# Mutating a minibinder against GreB

The target is transcription elongation factor GreB.

Target sequence: MNRKLLTAEGYQRLQDELNDLVRKERPEITKIVSWAASLGDRSENADYIYNKRKLREIDRRIRYLTKLFEVAHKVEYSPEQDGKAYFGAWVELENDEGEIIKFRIVGDEEIYGRKDYISLQSPIAKACLGKSVDDEIQVQTPTGKKIWYICQINYNQ

Starting minibinder: QNFLKEIKKLIKSVPSSERQLIVFRIEGVIVEYEKAEEDEEEKEYLEEKMFDLVDELKEIKKKEEQ

All structures and binding outcomes described here are computer predictions, with none measured in the lab.

Trial 1. Carrying Glu56Met, the binder is predicted to bind like the starting design, which remains the current lead. Glu56, in the binder's third helix, forms a salt bridge with target Lys115, while the uncharged methionine finds no lasting partner. The bridge appears dispensable, as exposed ion pairs often are.

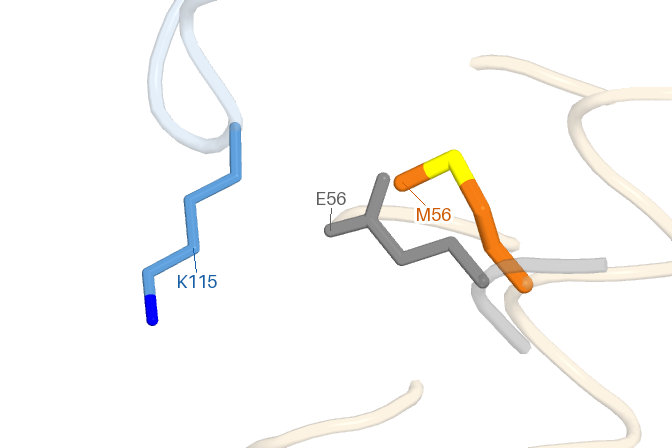
Glu56Met beside target Lys115, with the old side chain gray, the new one orange and target residues blue, as in all the close-ups. These views use one predicted model apiece and draw its polar contacts as dashes; the text counts only contacts that most of the models share.

Trial 2. Lys12Leu + Phe24Leu looks like a step backward in the prediction and is dropped. Lys12, in the first helix, only grazes target Thr143, but Phe24, in the second, lies against a hydrophobic patch of target Ile101, Phe103, Ile118, Ile124 and Trp148. The mutant cannot be placed reliably, so its contacts are unknown. A smaller leucine may underfill the patch, although neither mutation is tested alone.

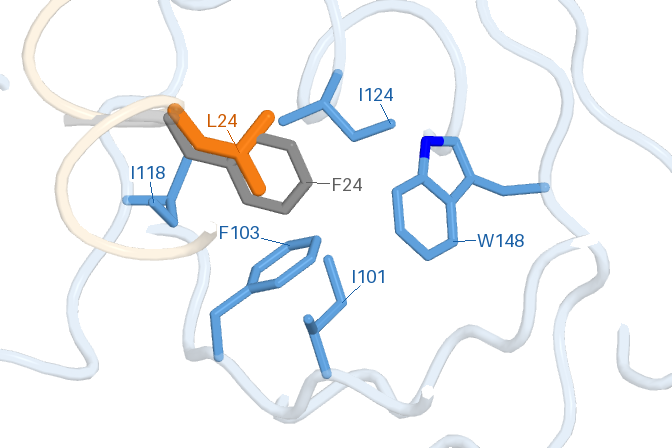
Phe24Leu with target Ile101, Phe103, Ile118, Ile124 and Trp148.

Trial 3. According to the model, Tyr45Arg leaves binding about the same, and the current lead stands. From the third helix, Tyr45 rests against target Tyr64 and Glu109 and hydrogen-bonds to Arg61 and Glu109. Arginine keeps no stable contact, and binder Arg25 and Glu27 also lose hydrogen bonds to the target. The contacts do not explain why these losses cost so little.

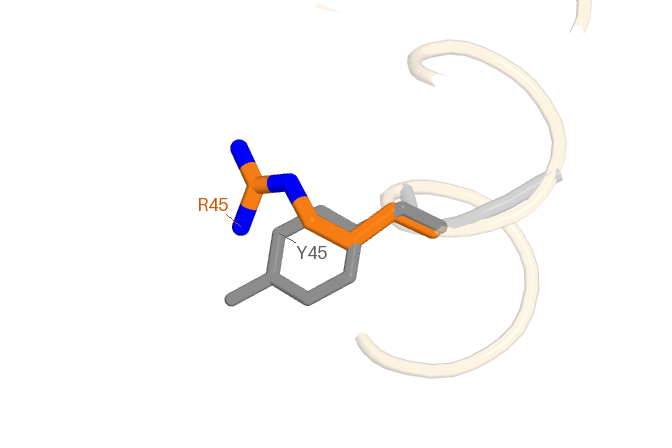
Tyr45Arg, with the old binder laid onto the new pose and no target residue close enough to draw.

Trial 4. With Leu21Lys, the binder is expected to bind worse than the current lead, so leucine stays. This second-helix residue touches Ile101 and Phe103 on a target strand, whereas lysine reaches only Ile101. Binder Arg25 and Glu27 again lose their hydrogen bonds. A charged group is probably a poor match for this greasy surface, where it would shed water without gaining a partner.

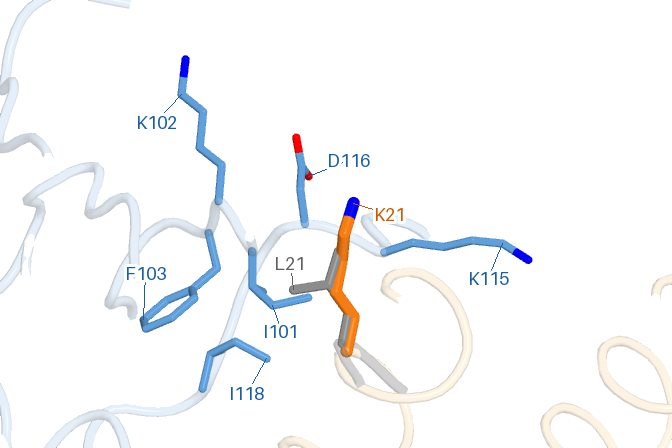
Leu21Lys with target Ile101, Lys102, Phe103, Lys115, Asp116 and Ile118.

Trial 5. The Val29Glu + Glu56Leu mutant looks like a wash in the prediction and is not kept. Val29, in the second helix, just brushes target Ile111 and Tyr112, and neither new side chain holds a contact. Target Lys115 loses binder Glu56 but pairs with binder Glu18 instead. That exchange may help offset the losses, which include the salt bridge from binder Glu48 to target Arg60.

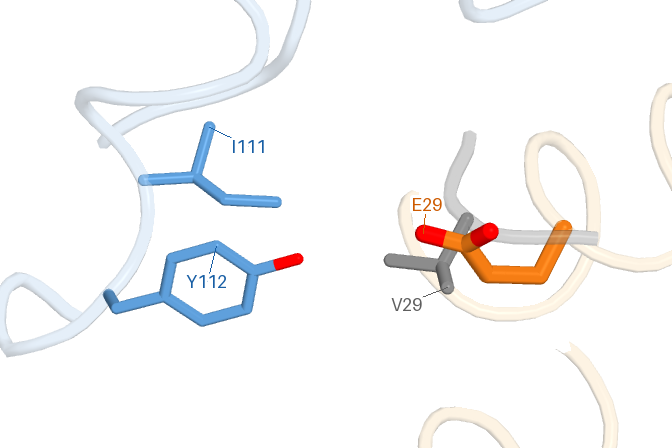
Val29Glu near target Ile111 and Tyr112.

Trial 6. In the model, Lys35His + Tyr45His has little effect on binding, and the current lead is unchanged. Lys35, in the second helix, hydrogen-bonds to target Gln121 but sits near the like-charged Lys126. Neither histidine engages the target consistently, so Tyr45's contacts go too. Relief of repulsion might balance some of this, but the pair cannot be disentangled.

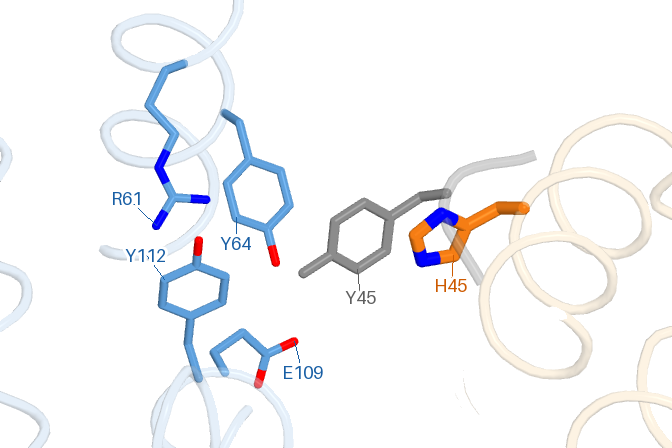
Tyr45His with target Arg61, Tyr64, Glu109 and Tyr112.

Trial 7. Carrying Leu21Met, the binder is predicted to bind better, and it becomes the current lead. Leucine touches target Ile101 and Phe103; methionine keeps Phe103 and trades Ile101 for Asp116 and Ile118. Binder Val31 also gains contact with target Gln121, while a few contacts elsewhere lapse. Set beside Leu21Lys, this suggests that a long, flexible side chain suits the site provided it is nonpolar.

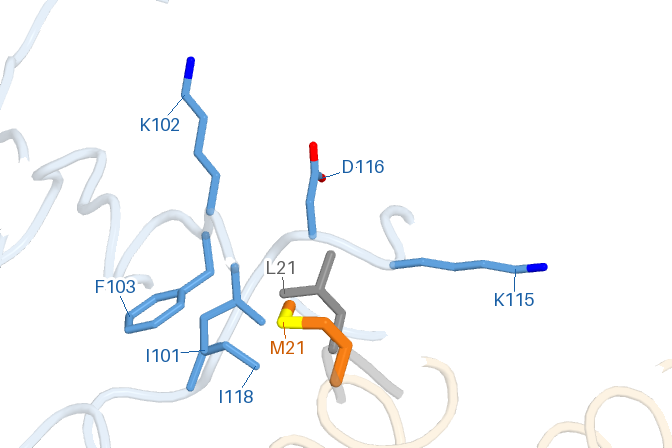
Leu21Met with target Ile101, Lys102, Phe103, Lys115, Asp116 and Ile118.

Trial 8. Ser17Leu looks like a wash in the modelled complex and is set aside. Ser17, near the start of the second helix, has no persistent contact in the current lead, while leucine reaches target Glu99. Leaning on a charged residue at the rim probably buries too little nonpolar surface to matter.

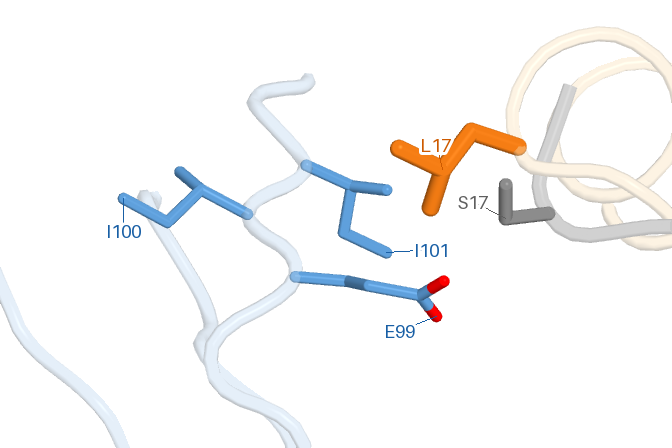
Ser17Leu with target Glu99, Ile100 and Ile101.

Trial 9. According to the model, Val29Phe sharply decreases binding, so valine stays. Both side chains touch target Tyr112, and the ring adds no new partner. Elsewhere, binder Tyr45 loses its hydrogen bond to target Glu109, and binder Asp39 replaces Glu41 in pairing with target Lys67. The bulky ring may nudge the helices out of position, though these shifts hardly account for so large a drop.

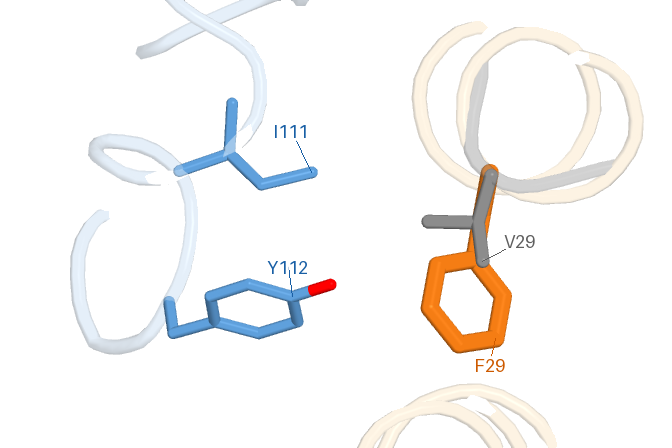
Val29Phe beside target Ile111 and Tyr112.

Trial 10. With Arg25Gln, the binder is expected to bind better, and the mutation joins the current lead. From the second helix, Arg25 hydrogen-bonds to the backbone of target Ile111 and lies along Lys115 and Ile118. Glutamine nestles against Ile111 and bonds to the backbone of Arg114 and Tyr117. Its amide can both donate and accept hydrogen bonds, which likely suits this exposed backbone, and it brings no positive charge near target Arg114 and Lys115.

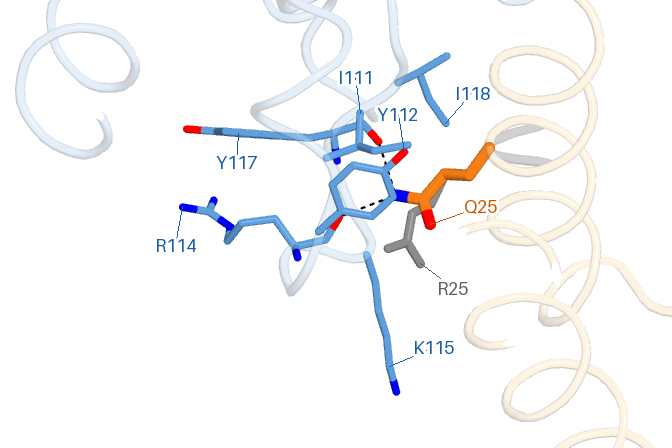
Arg25Gln with target Ile111, Tyr112, Arg114, Lys115, Tyr117 and Ile118.

Trial 11. Ser17Leu + Arg19Ala looks like an improvement in the prediction, and both mutations are carried forward. Where serine only skims target Glu99, leucine now meets both Glu99 and the hydrophobic Ile101. Binder position 19 has no regular contact before or after, though alanine generally favors a helix. Because Ser17Leu alone was neutral on an earlier lead, the gain could reflect Arg19Ala, the combination or the changed background.

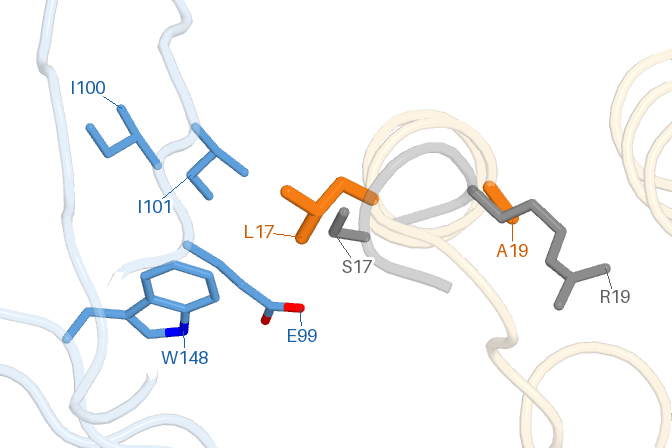
Ser17Leu + Arg19Ala with target Glu99, Ile100, Ile101 and Trp148.

Trial 12. In the model, Glu48Pro + Lys49Phe greatly decreases binding and is discarded. Proline removes Glu48's salt bridge with target Arg60, while phenylalanine keeps Lys49's contact with target Tyr112 and adds Ile111. In the second helix, binder Ile22, Phe24 and Gln25 all lose contacts. Proline lacks a backbone NH and may distort the third helix, but the phenylalanine could share the blame.

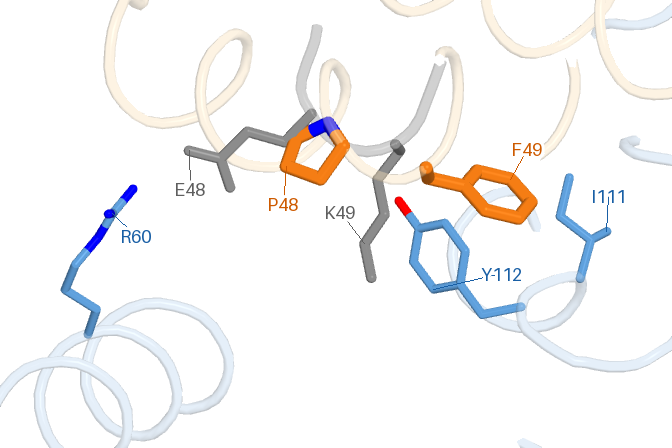
Glu48Pro + Lys49Phe with target Arg60, Ile111 and Tyr112.

Trial 13. Carrying Tyr45Arg, the binder is now predicted to bind worse than the current lead, which keeps its tyrosine. Arginine still touches target Tyr64, adds a hydrogen bond to it and turns the Glu109 hydrogen bond into a salt bridge. However, it approaches the positive target Lys4, which loses its bridge to binder Glu42, and binder Gln25 loses a hydrogen bond to the target Ile111 backbone. The same mutation was neutral in trial 3, so its cost seems to depend on the surrounding design.

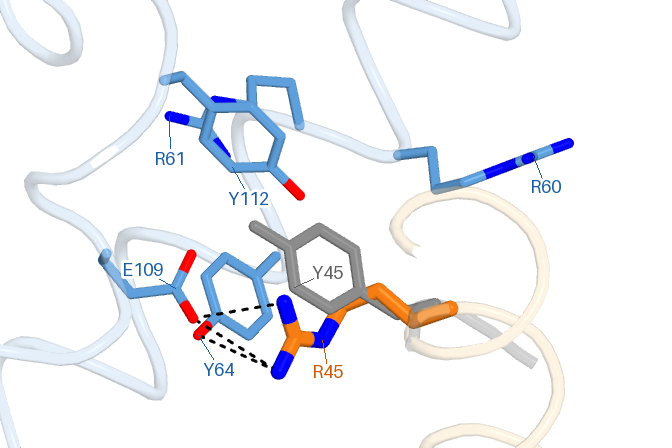
Tyr45Arg with target Arg60, Arg61, Tyr64, Glu109 and Tyr112.

Trial 14. The Lys12Ser mutant looks like a wash in the prediction and is not adopted. In the current lead, Lys12 touches Pro142 in a target loop, and serine does the same. This contact apparently needs neither lysine's length nor its charge.

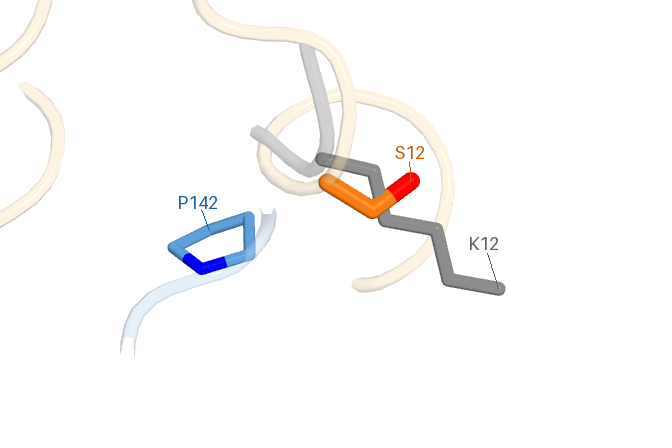
Lys12Ser beside target Pro142.

Trial 15. According to the model, Glu27Arg weakens binding severely, so glutamate stays. Glu27, midway along the second helix, sits against target Pro123, and the mutant has no dependable bound position. A longer, oppositely charged side chain may not fit here, but without contacts to inspect, size and charge cannot be told apart.

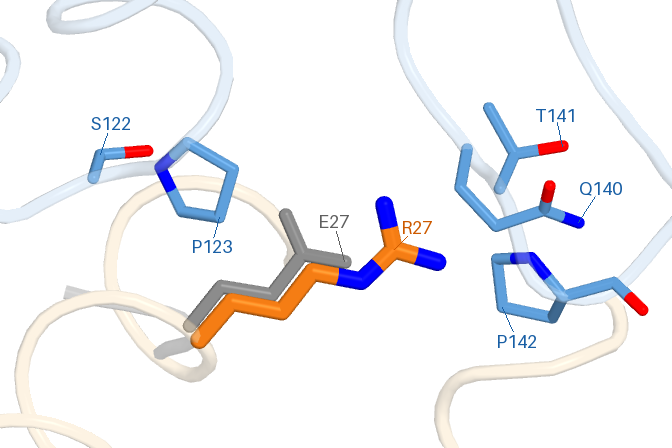
Glu27Arg laid onto the earlier design's pose, with target Ser122, Pro123, Gln140, Thr141 and Pro142.

Trial 16. With Lys12Met + Gly28Tyr, the binder is expected to bind far worse, and the pair is dropped. Methionine loosens the first helix's contact with target Pro142. Gly28, in the second helix, lightly touches target Gln121 and Ser122; tyrosine contacts Asp108, Ile111, Ser119 and Gln121 and hydrogen-bonds to Asp108. Yet binder Phe24 loses its backbone hydrogen bond to target Ser122, Val31 leaves target Gln121, and Glu32 loses its salt bridge with target Lys4. The ring probably props the helix away, although Gly28Tyr is not tested alone.

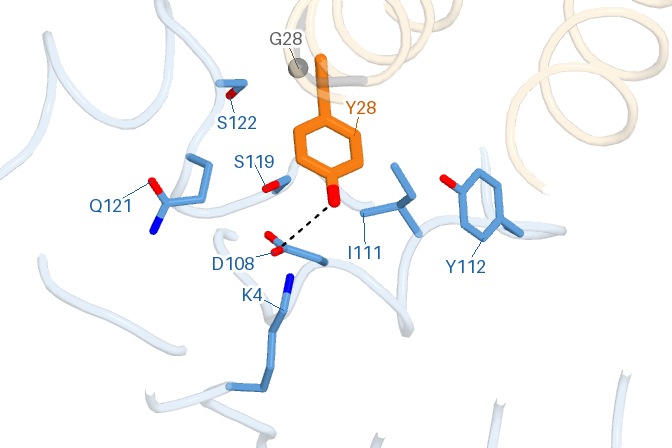
Gly28Tyr with target Lys4, Asp108, Ile111, Tyr112, Ser119, Gln121 and Ser122.

Trial 17. Ile11Met + Pro15His looks like an improvement in the prediction and becomes the current lead. Ile11, in the first helix, makes only glancing contact with target Pro142, and Pro15, in the following loop, makes no sustained contact. Neither replacement engages the target. The contacts do not explain the gain, which might arise within the binder and cannot be assigned to either mutation.

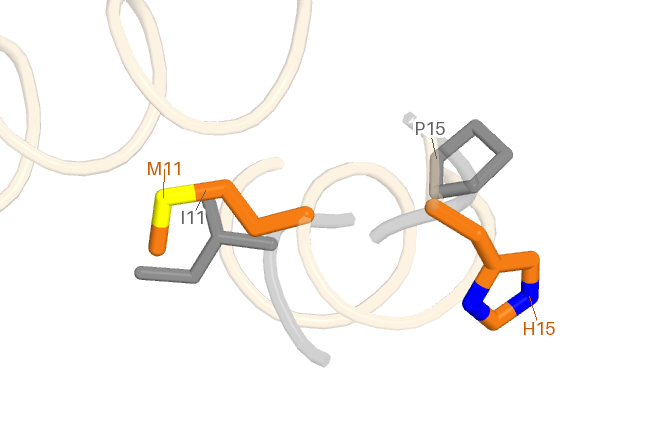
Ile11Met + Pro15His, with no target residue close enough to draw.

Trial 18. In the model, Val29Phe + Ile60Leu decreases binding, and the current lead stands. Phenylalanine presses against target Asp108 and Ile111, where valine only skirts Ile111 and Tyr112. In the third helix, leucine gives up Ile60's faint contact with target Lys115. Binder Ile22, Gln25 and Lys49 also lose contacts with this stretch of the target. Together with trial 9, this points to crowding by the ring, though Ile60Leu may contribute.

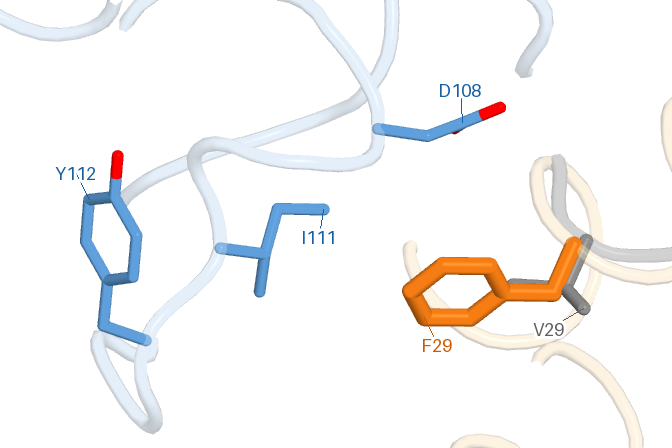
Val29Phe with target Asp108, Ile111 and Tyr112.

The best design overall comes from trial 17 and carries Ile11Met + Pro15His + Ser17Leu + Arg19Ala + Leu21Met + Arg25Gln. It is predicted to bind far better than the starting design, with a confidently modelled interface.

Final sequence: QNFLKEIKKLMKSVHSLEAQMIVFQIEGVIVEYEKAEEDEEEKEYLEEKMFDLVDELKEIKKKEEQ

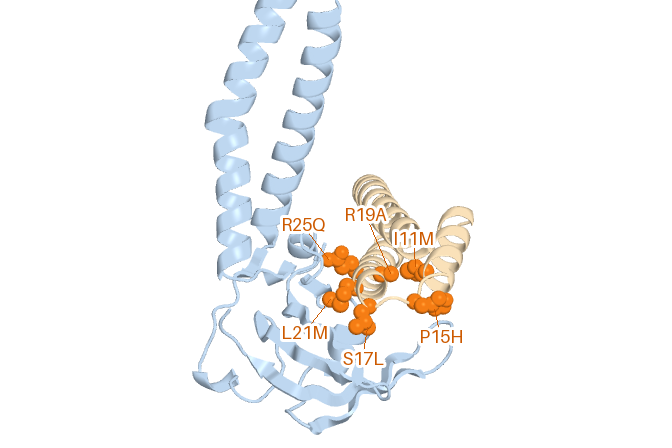
The whole final complex, with the target pale blue, the binder pale orange and side chains that differ from the start shown as orange spheres.

The predictions favor a binder whose second helix carries most of the interface. They favor nonpolar side chains over target Ile101, Phe103, Ile118 and Ile124: methionine at binder position 21, phenylalanine at 24 and, less certainly, leucine at 17. At position 25 they favor glutamine, which in the final design hydrogen-bonds to the backbone of target Ile111, Arg114 and Tyr117.

Around this core, binder Glu18 pairs with target Lys115, Glu32 and Glu42 with Lys4, and Glu41 with Arg63 and Lys67, though these bridges are not tested directly. Binder Tyr45, against target Tyr64 and Glu109, is preferred to arginine in the improved design. Binder positions 12 and 56 appear more forgiving.

The predictions argue against lysine at binder position 21, arginine at 27 and an aromatic ring at 29. On evidence from paired mutations only, they also discourage shrinking Phe24, enlarging Gly28 or putting proline in the third helix. Extra contacts at one position appear worthwhile only when the rest of the second helix stays seated on the target.